The target is the late embryogenesis abundant protein LEA-14 from Corchorus.

Target sequence: MENGSVQNFNLTNNHLNATFDFVLKAENPNRRISVYYDYIESTLMYEDQTIAFNTIDPFYQPRRNVTRVESKLVAQNLSLSPATFKDMRIEKTSGEIEVDVHFKARIRFKNMNQTIPSQ

Starting minibinder sequence: PPPPSRLSDRAPFARRVIVSIDGVPADPDSPGRLVLEPDAVFEVRGLDDPDTFDYRVVQTPDGSVVLEVAARSGRTLDATFEVELVMRARIVL

Structure prediction before any mutation:
Amino acid sequence: MENGSVQNFNLTNNHLNATFDFVLKAENPNRRISVYYDYIESTLMYEDQTIAFNTIDPFYQPRRNVTRVESKLVAQNLSLSPATFKDMRIEKTSGEIEVDVHFKARIRFKNMNQTIPSQ
Amino acid sequence: PPPPSRLSDRAPFARRVIVSIDGVPADPDSPGRLVLEPDAVFEVRGLDDPDTFDYRVVQTPDGSVVLEVAARSGRTLDATFEVELVMRARIVL
Repeated sequence: MENGSVQNFNLTNNHLNATFDFVLKAENPNRRISVYYDYIESTLMYEDQTIAFNTIDPFYQPRRNVTRVESKLVAQNLSLSPATFKDMRIEKTSGEIEVDVHFKARIRFKNMNQTIPSQ
Repeated sequence: PPPPSRLSDRAPFARRVIVSIDGVPADPDSPGRLVLEPDAVFEVRGLDDPDTFDYRVVQTPDGSVVLEVAARSGRTLDATFEVELVMRARIVL
């Protein structure tokens, strides 16, 4: 399954440059609940090192809403330890570099029935 | 292993959020791809008033993660969740 793109990947002199793009899809299928995302943090990790990070601005989903949020993570001349750089170059040569993608978020549910009992 | 939950498909007030990573159009000028594996790890790292809510996490084969939540006593669901989703991925150049 292809879920994102990688642009301008360069691994030279113990430094990484790359831009990673993907789209997070969040669905609120509830009929009477709004959902607030106070933040969404996206982190790309190689071994135990963060190689790219992005924060998505807060947003709100009304009832029965699908929101697509683009996340662009940039590694800009990121210094890697010699051991990490060597491992990444080896994996690149074999065709695939394994990473972890982390998303952290604060999610708040708001019941719409509380907003207009008699007002 | 989900928490001990009374959340069921028949609960009239069960609420949920579904999260997935959508596809992006291929860029012919930059053939590099980030390929996410469908098996994800989703954790609720914080929940206000855990004794007043039931929740579970359901993962689907297409990589979607569903957080289902219900208030235990018919209370209005006003809840704050701190969550983390971890997905294994491959950079393919």

All structures and effects on binding described here are computed predictions, not laboratory measurements.

What happens when the starting binder receives R33V, E82D and I91E?

Result: The variant is expected to be a weaker binder. Binder I91, in strand 6, nestles among target V6, F9, F20, I97 and V99, whereas glutamate packs against only target G4 and V6. A charge probably suits this hydrophobic patch poorly, but the other replacements may contribute: V33 loses target E2, and D82 trades a hydrogen bond to target Y39 for a salt bridge with target R106.

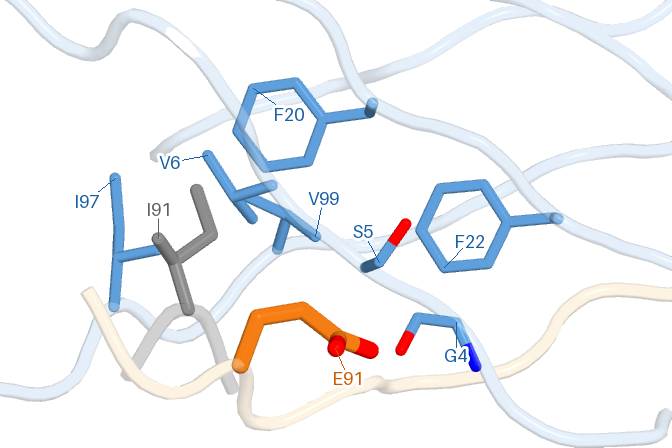
I91E, with the old side chain gray, the new one orange, and target residues including V6, F20, I97 and V99 blue. Each close-up shows one of several predicted models, with close polar atoms joined by dashes; only those that persist from model to model count as bonds in the text.

How does V92N alone compare with the start?

Result: Weaker binding is predicted. This strand 6 position only grazes target G95 and E96 with either side chain. The binder shifts and its D22 loses a backbone hydrogen bond to target V23, though the local contacts do not explain why.

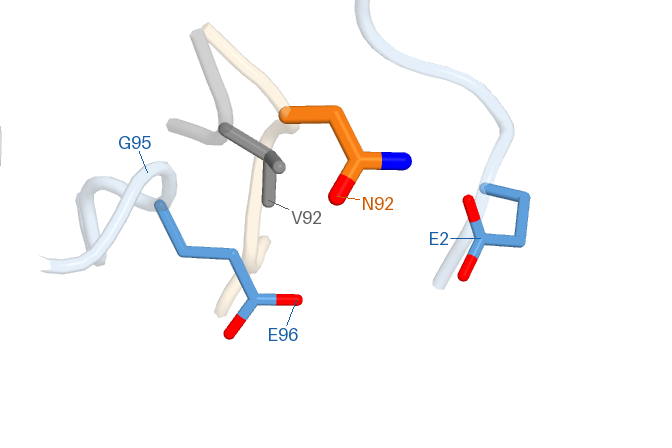
V92N beside target E2, G95 and E96.

What do I21N, L36N and F81N do together?

Result: This design is expected to be a far weaker binder than the start. Binder I21 had rested against target N3, F22, L24 and F103, and binder L36 against target N3 and V101. Neither asparagine holds a steady contact in the shifted pose. N81 keeps its backbone bond to target I107 but leaves target F109. The combined loss of hydrophobic packing is a likely cause.

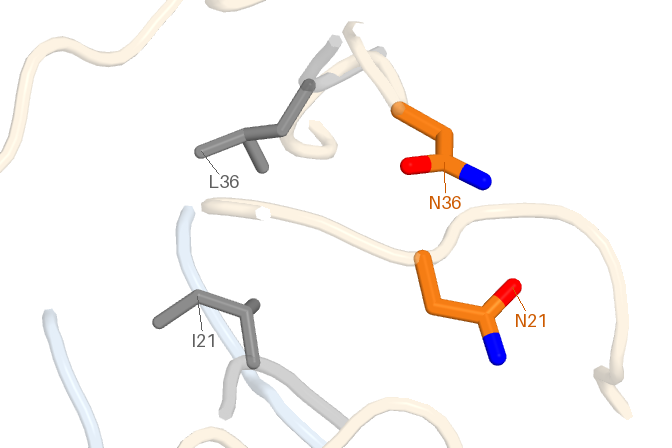
I21N and L36N, with the old binder overlaid on the new pose and no target residue near enough to draw.

How does the starting design respond to R33Y, L34Q and L85M?

Result: It is expected to become a weaker binder. In strand 2, binder L34 pairs with the backbone of target G4 and touches target F22, and glutamine does neither. Y33 gives up target E2 and merely brushes target E96, while M85 preserves the contacts with target F103. This points to strand 2, without isolating a replacement.

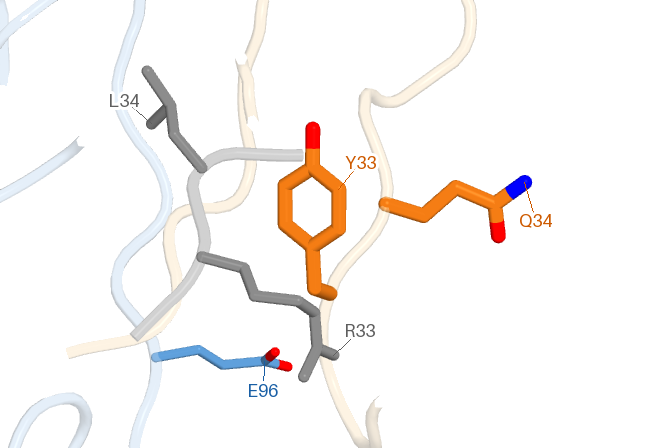
L34Q and R33Y with target E96, the old binder overlaid on the new pose.

What follows from V17E, E84K and R90K?

Result: The prediction is a weaker binder than the start. Binder V17 lies against hydrophobic target V35 and F109, where glutamate finds no lasting partner. K84 exchanges a hydrogen bond to target H102 for contact with target K104, and K90 leaves the salt bridge with target E96 to touch target E98. Any of these could underlie the accompanying shift in pose.

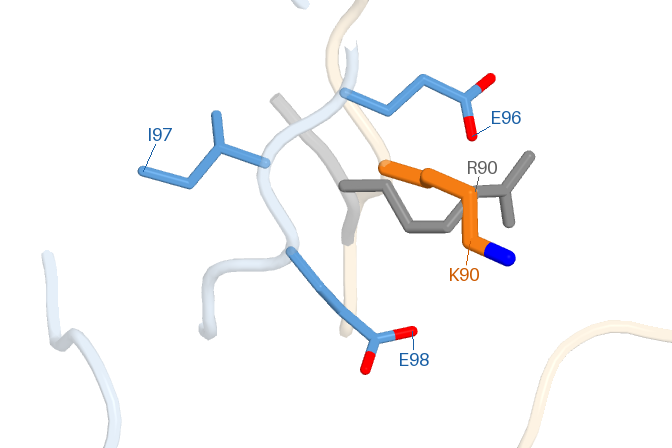
R90K near target E96, I97 and E98.

Where does a step combining D22E, T76D and A79D take the design?

Result: It is expected to be a stronger binder and becomes the current lead, carrying all three replacements forward. In strand 1, E22 retains the backbone bond to target V23 and the salt bridge with target R68, and adds a salt bridge with target K25. Glutamate's extra reach plausibly helps, though its share is not isolated. D76 has no steady contact, and D79 keeps the backbone bond to target F109.

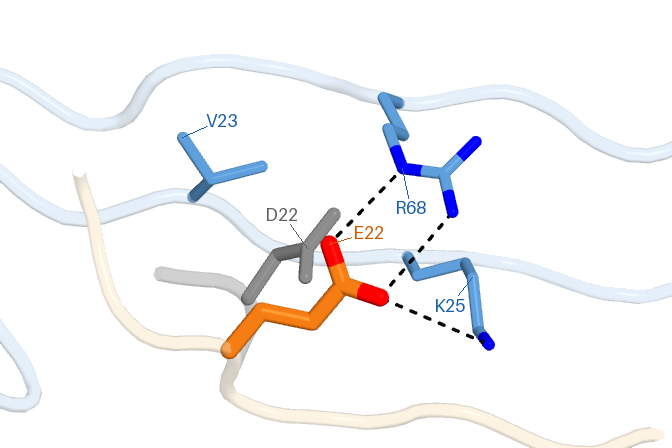
D22E with target V23, K25 and R68.

What does G32V do to the current lead?

Result: A weaker binder is expected. Binder G32, in a loop, bonds to the backbone of target V6. With valine the binder adopts a different pose, placing this residue against target I33 and F109. The original pairing may depend on glycine's small size or flexibility.

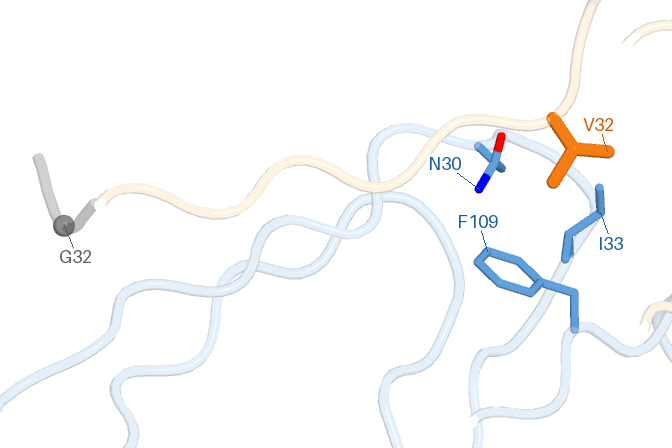
G32V near target N30, I33 and F109, the old binder overlaid on the new pose.

How do E22I, V35Q and F81I fare?

Result: Binding is predicted to weaken. I22 still touches target K25 and R68 but cannot form salt bridges with them, which supports the value of an acid here. Q35 gains contact with target N3, while I81 keeps its backbone bond to target I107 but stops packing against it, another possible cost.

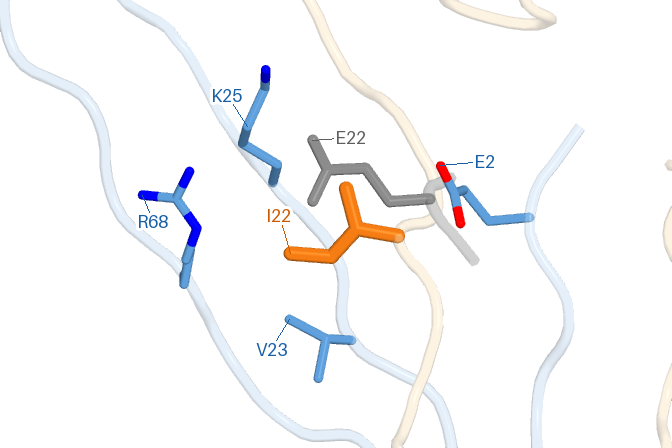
E22I among target E2, V23, K25 and R68.

What is the effect of S30R?

Result: The design is expected to be a stronger binder, so S30R joins the current lead. Serine in this binder loop simply touches target Q7, whereas arginine also hydrogen bonds to it, probably helped by its length and its donor groups. Nearby, binder V24 gains a backbone bond to target E2 and leaves target S5 and F22.

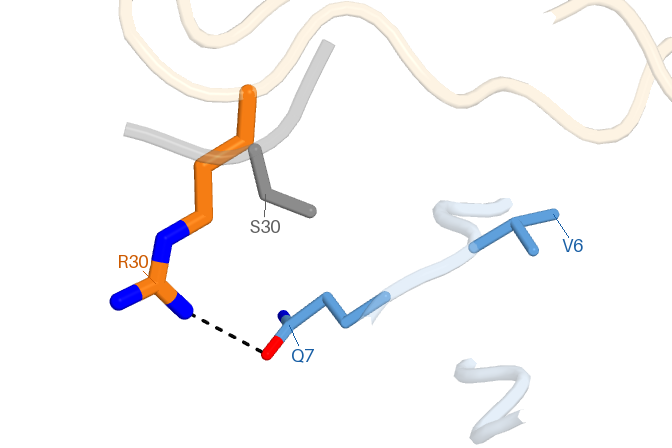
S30R beside target V6 and Q7.

What if this lead takes on R15D, L36Y and E82D?

Result: It is expected to be a weaker binder. D15 keeps target I33 but loses target F109, and Y36 gives up a hydrogen bond to target N3 while meeting target V101. D82 retains the salt bridge with target R106 but, as in the first step, lacks the bond to target Y39. Aspartate may be too short to serve both.

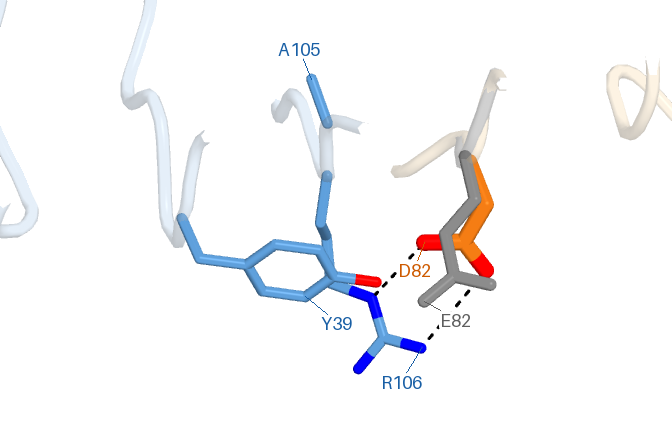
E82D with target Y39, A105 and R106.

How does D79P play out?

Result: The model predicts a weaker binder. Proline keeps the backbone bond to target F109 and adds packing there, but binder V17, V19 and S20 lose target Y37, F103 and K25, respectively. Its rigid ring may disturb strand 6, although the local contacts show no penalty.

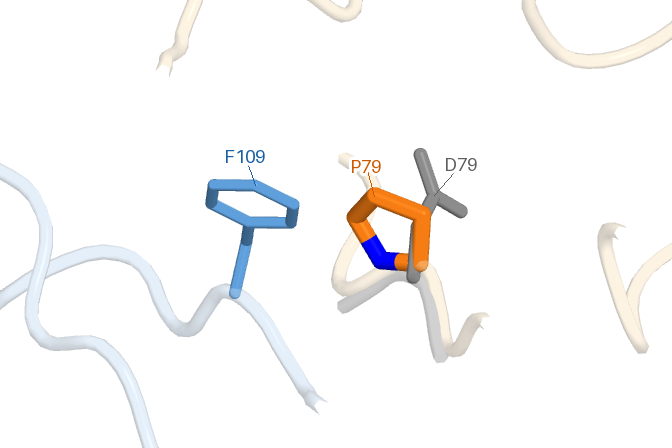
D79P beside target F109.

What comes of R16Y on its own?

Result: This variant is expected to be a far weaker binder. Like arginine, tyrosine at this strand 1 position touches target P29 and has a backbone hydrogen bond with target N30. Elsewhere binder V24 and R33 lose contacts with target E2, but the size of the drop has no clear explanation.

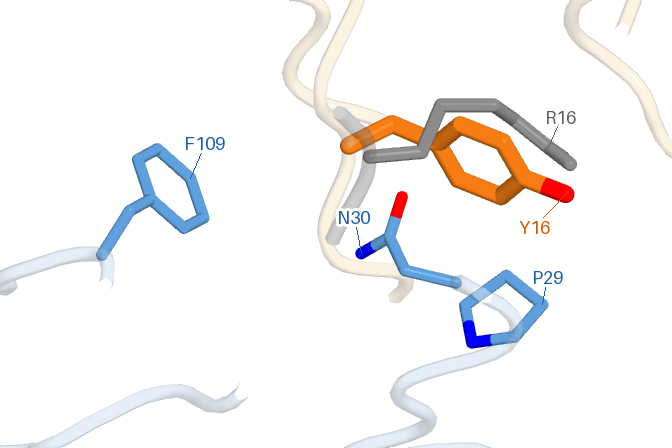
R16Y near target P29, N30 and F109.

How does the current lead take I21P, M87L and L93F?

Result: Weaker binding is expected. The new residues are well connected: P21 adds target N3, F22 and F103, L87 moves its packing from target V101 to F103, and F93 adds target I97 and a backbone bond to target G95. However, binder E22 loses its salt bridge with target K25, perhaps because the neighbouring proline distorts strand 1.

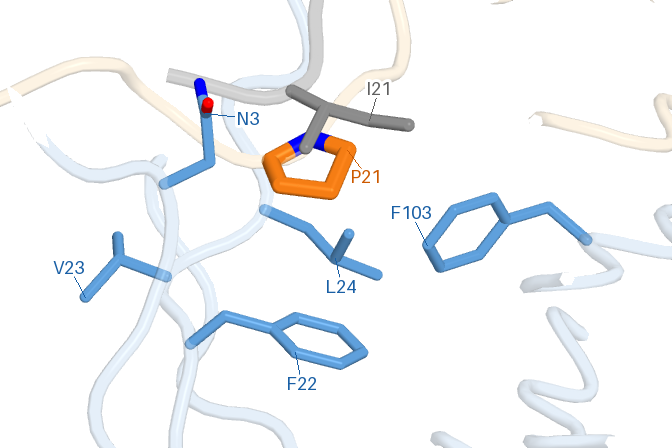
I21P among target N3, F22, V23, L24 and F103.

What difference does V86I make?

Result: A far weaker binder is predicted. Valine in strand 6 touches target H102, and isoleucine reaches target D100 too. Binder V17, V19 and S20 lose the same contacts as with D79P, but that hardly explains so large an effect from one added carbon.

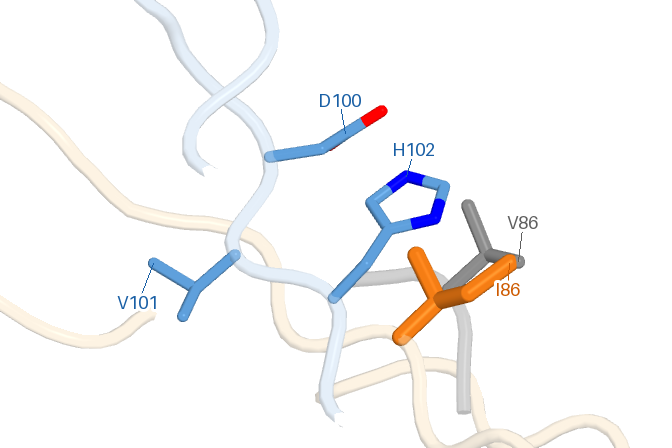
V86I beside target D100, V101 and H102.

What happens with R15F, L34F and L93F together?

Result: The combination is expected to be a weaker binder. F15 keeps target I33 and F109, F34 swaps target F22 for target L44, V99 and V101, and F93 again adds target I97 and G95. Meanwhile, binder R30 stops packing against target Q7, and binder V17 leaves target Y37. The bulky rings may gain their contacts at the expense of the fit elsewhere.

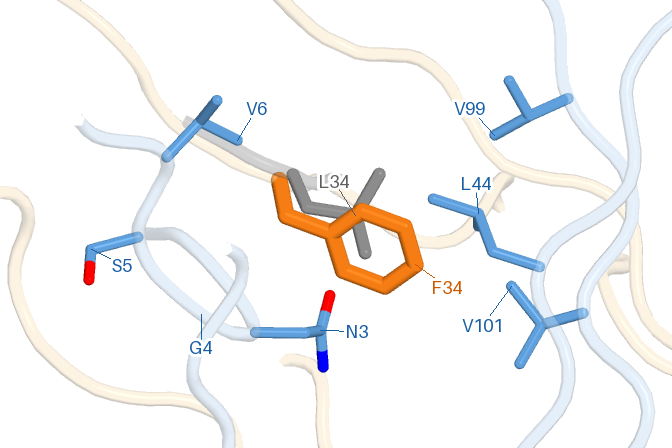
L34F with target residues including G4, L44, V99 and V101.

How does R16Y behave alongside M87L and A89G?

Result: Binding is expected to be far weaker than for the current lead. The pose shifts, and Y16 leaves target P29 and N30 for target A26, Y37 and I107, while binder R15 loses target I33 and F109. L87 and G89 keep their backbone bonds to target V101 and V99. Since R16Y alone gives a large predicted drop, it probably contributes here.

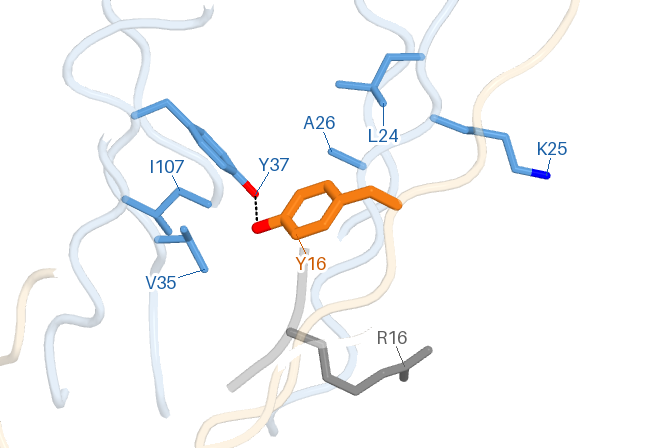
R16Y near target A26, Y37 and I107, the old binder overlaid on the new pose.

The best design overall carries D22E, S30R, T76D and A79D. Its interface is modelled with confidence, and it is expected to be a far stronger binder than the start.

Final sequence: PPPPSRLSDRAPFARRVIVSIEGVPADPDRPGRLVLEPDAVFEVRGLDDPDTFDYRVVQTPDGSVVLEVAARSGRDLDDTFEVELVMRARIVL

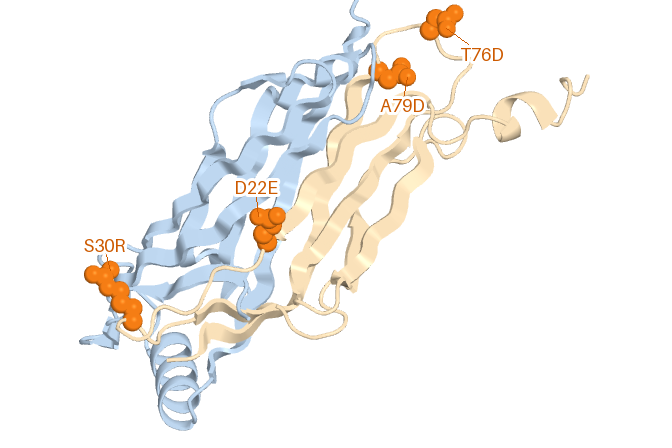
The whole final complex, with the target pale blue, the binder pale orange and side chains that differ from the start as orange spheres.

Against this target, the predictions favor a binder that pairs backbone to backbone along its strands: binder strand 1 with target V23 to E27, strand 2 and the preceding loop with target E2 to V6, and strand 6 with target I97 to F109. They favor hydrophobic side chains at binder V17, I21, L34, L36, F81 and I91, the last filling the patch around target F9 and F20, though this evidence comes from combined replacements. Long polar side chains are preferred at binder E22 for target K25 and R68, binder R30 for target Q7, and binder E82 for target Y39 and R106.

The predictions also favor keeping binder R16, G32, D79, V86 and V92, where each single replacement tried lowers expected binding. They disfavor designs that make the hydrophobic positions polar, put proline into the pairing strands, or add aromatic bulk, even when the new side chain touches more of the target.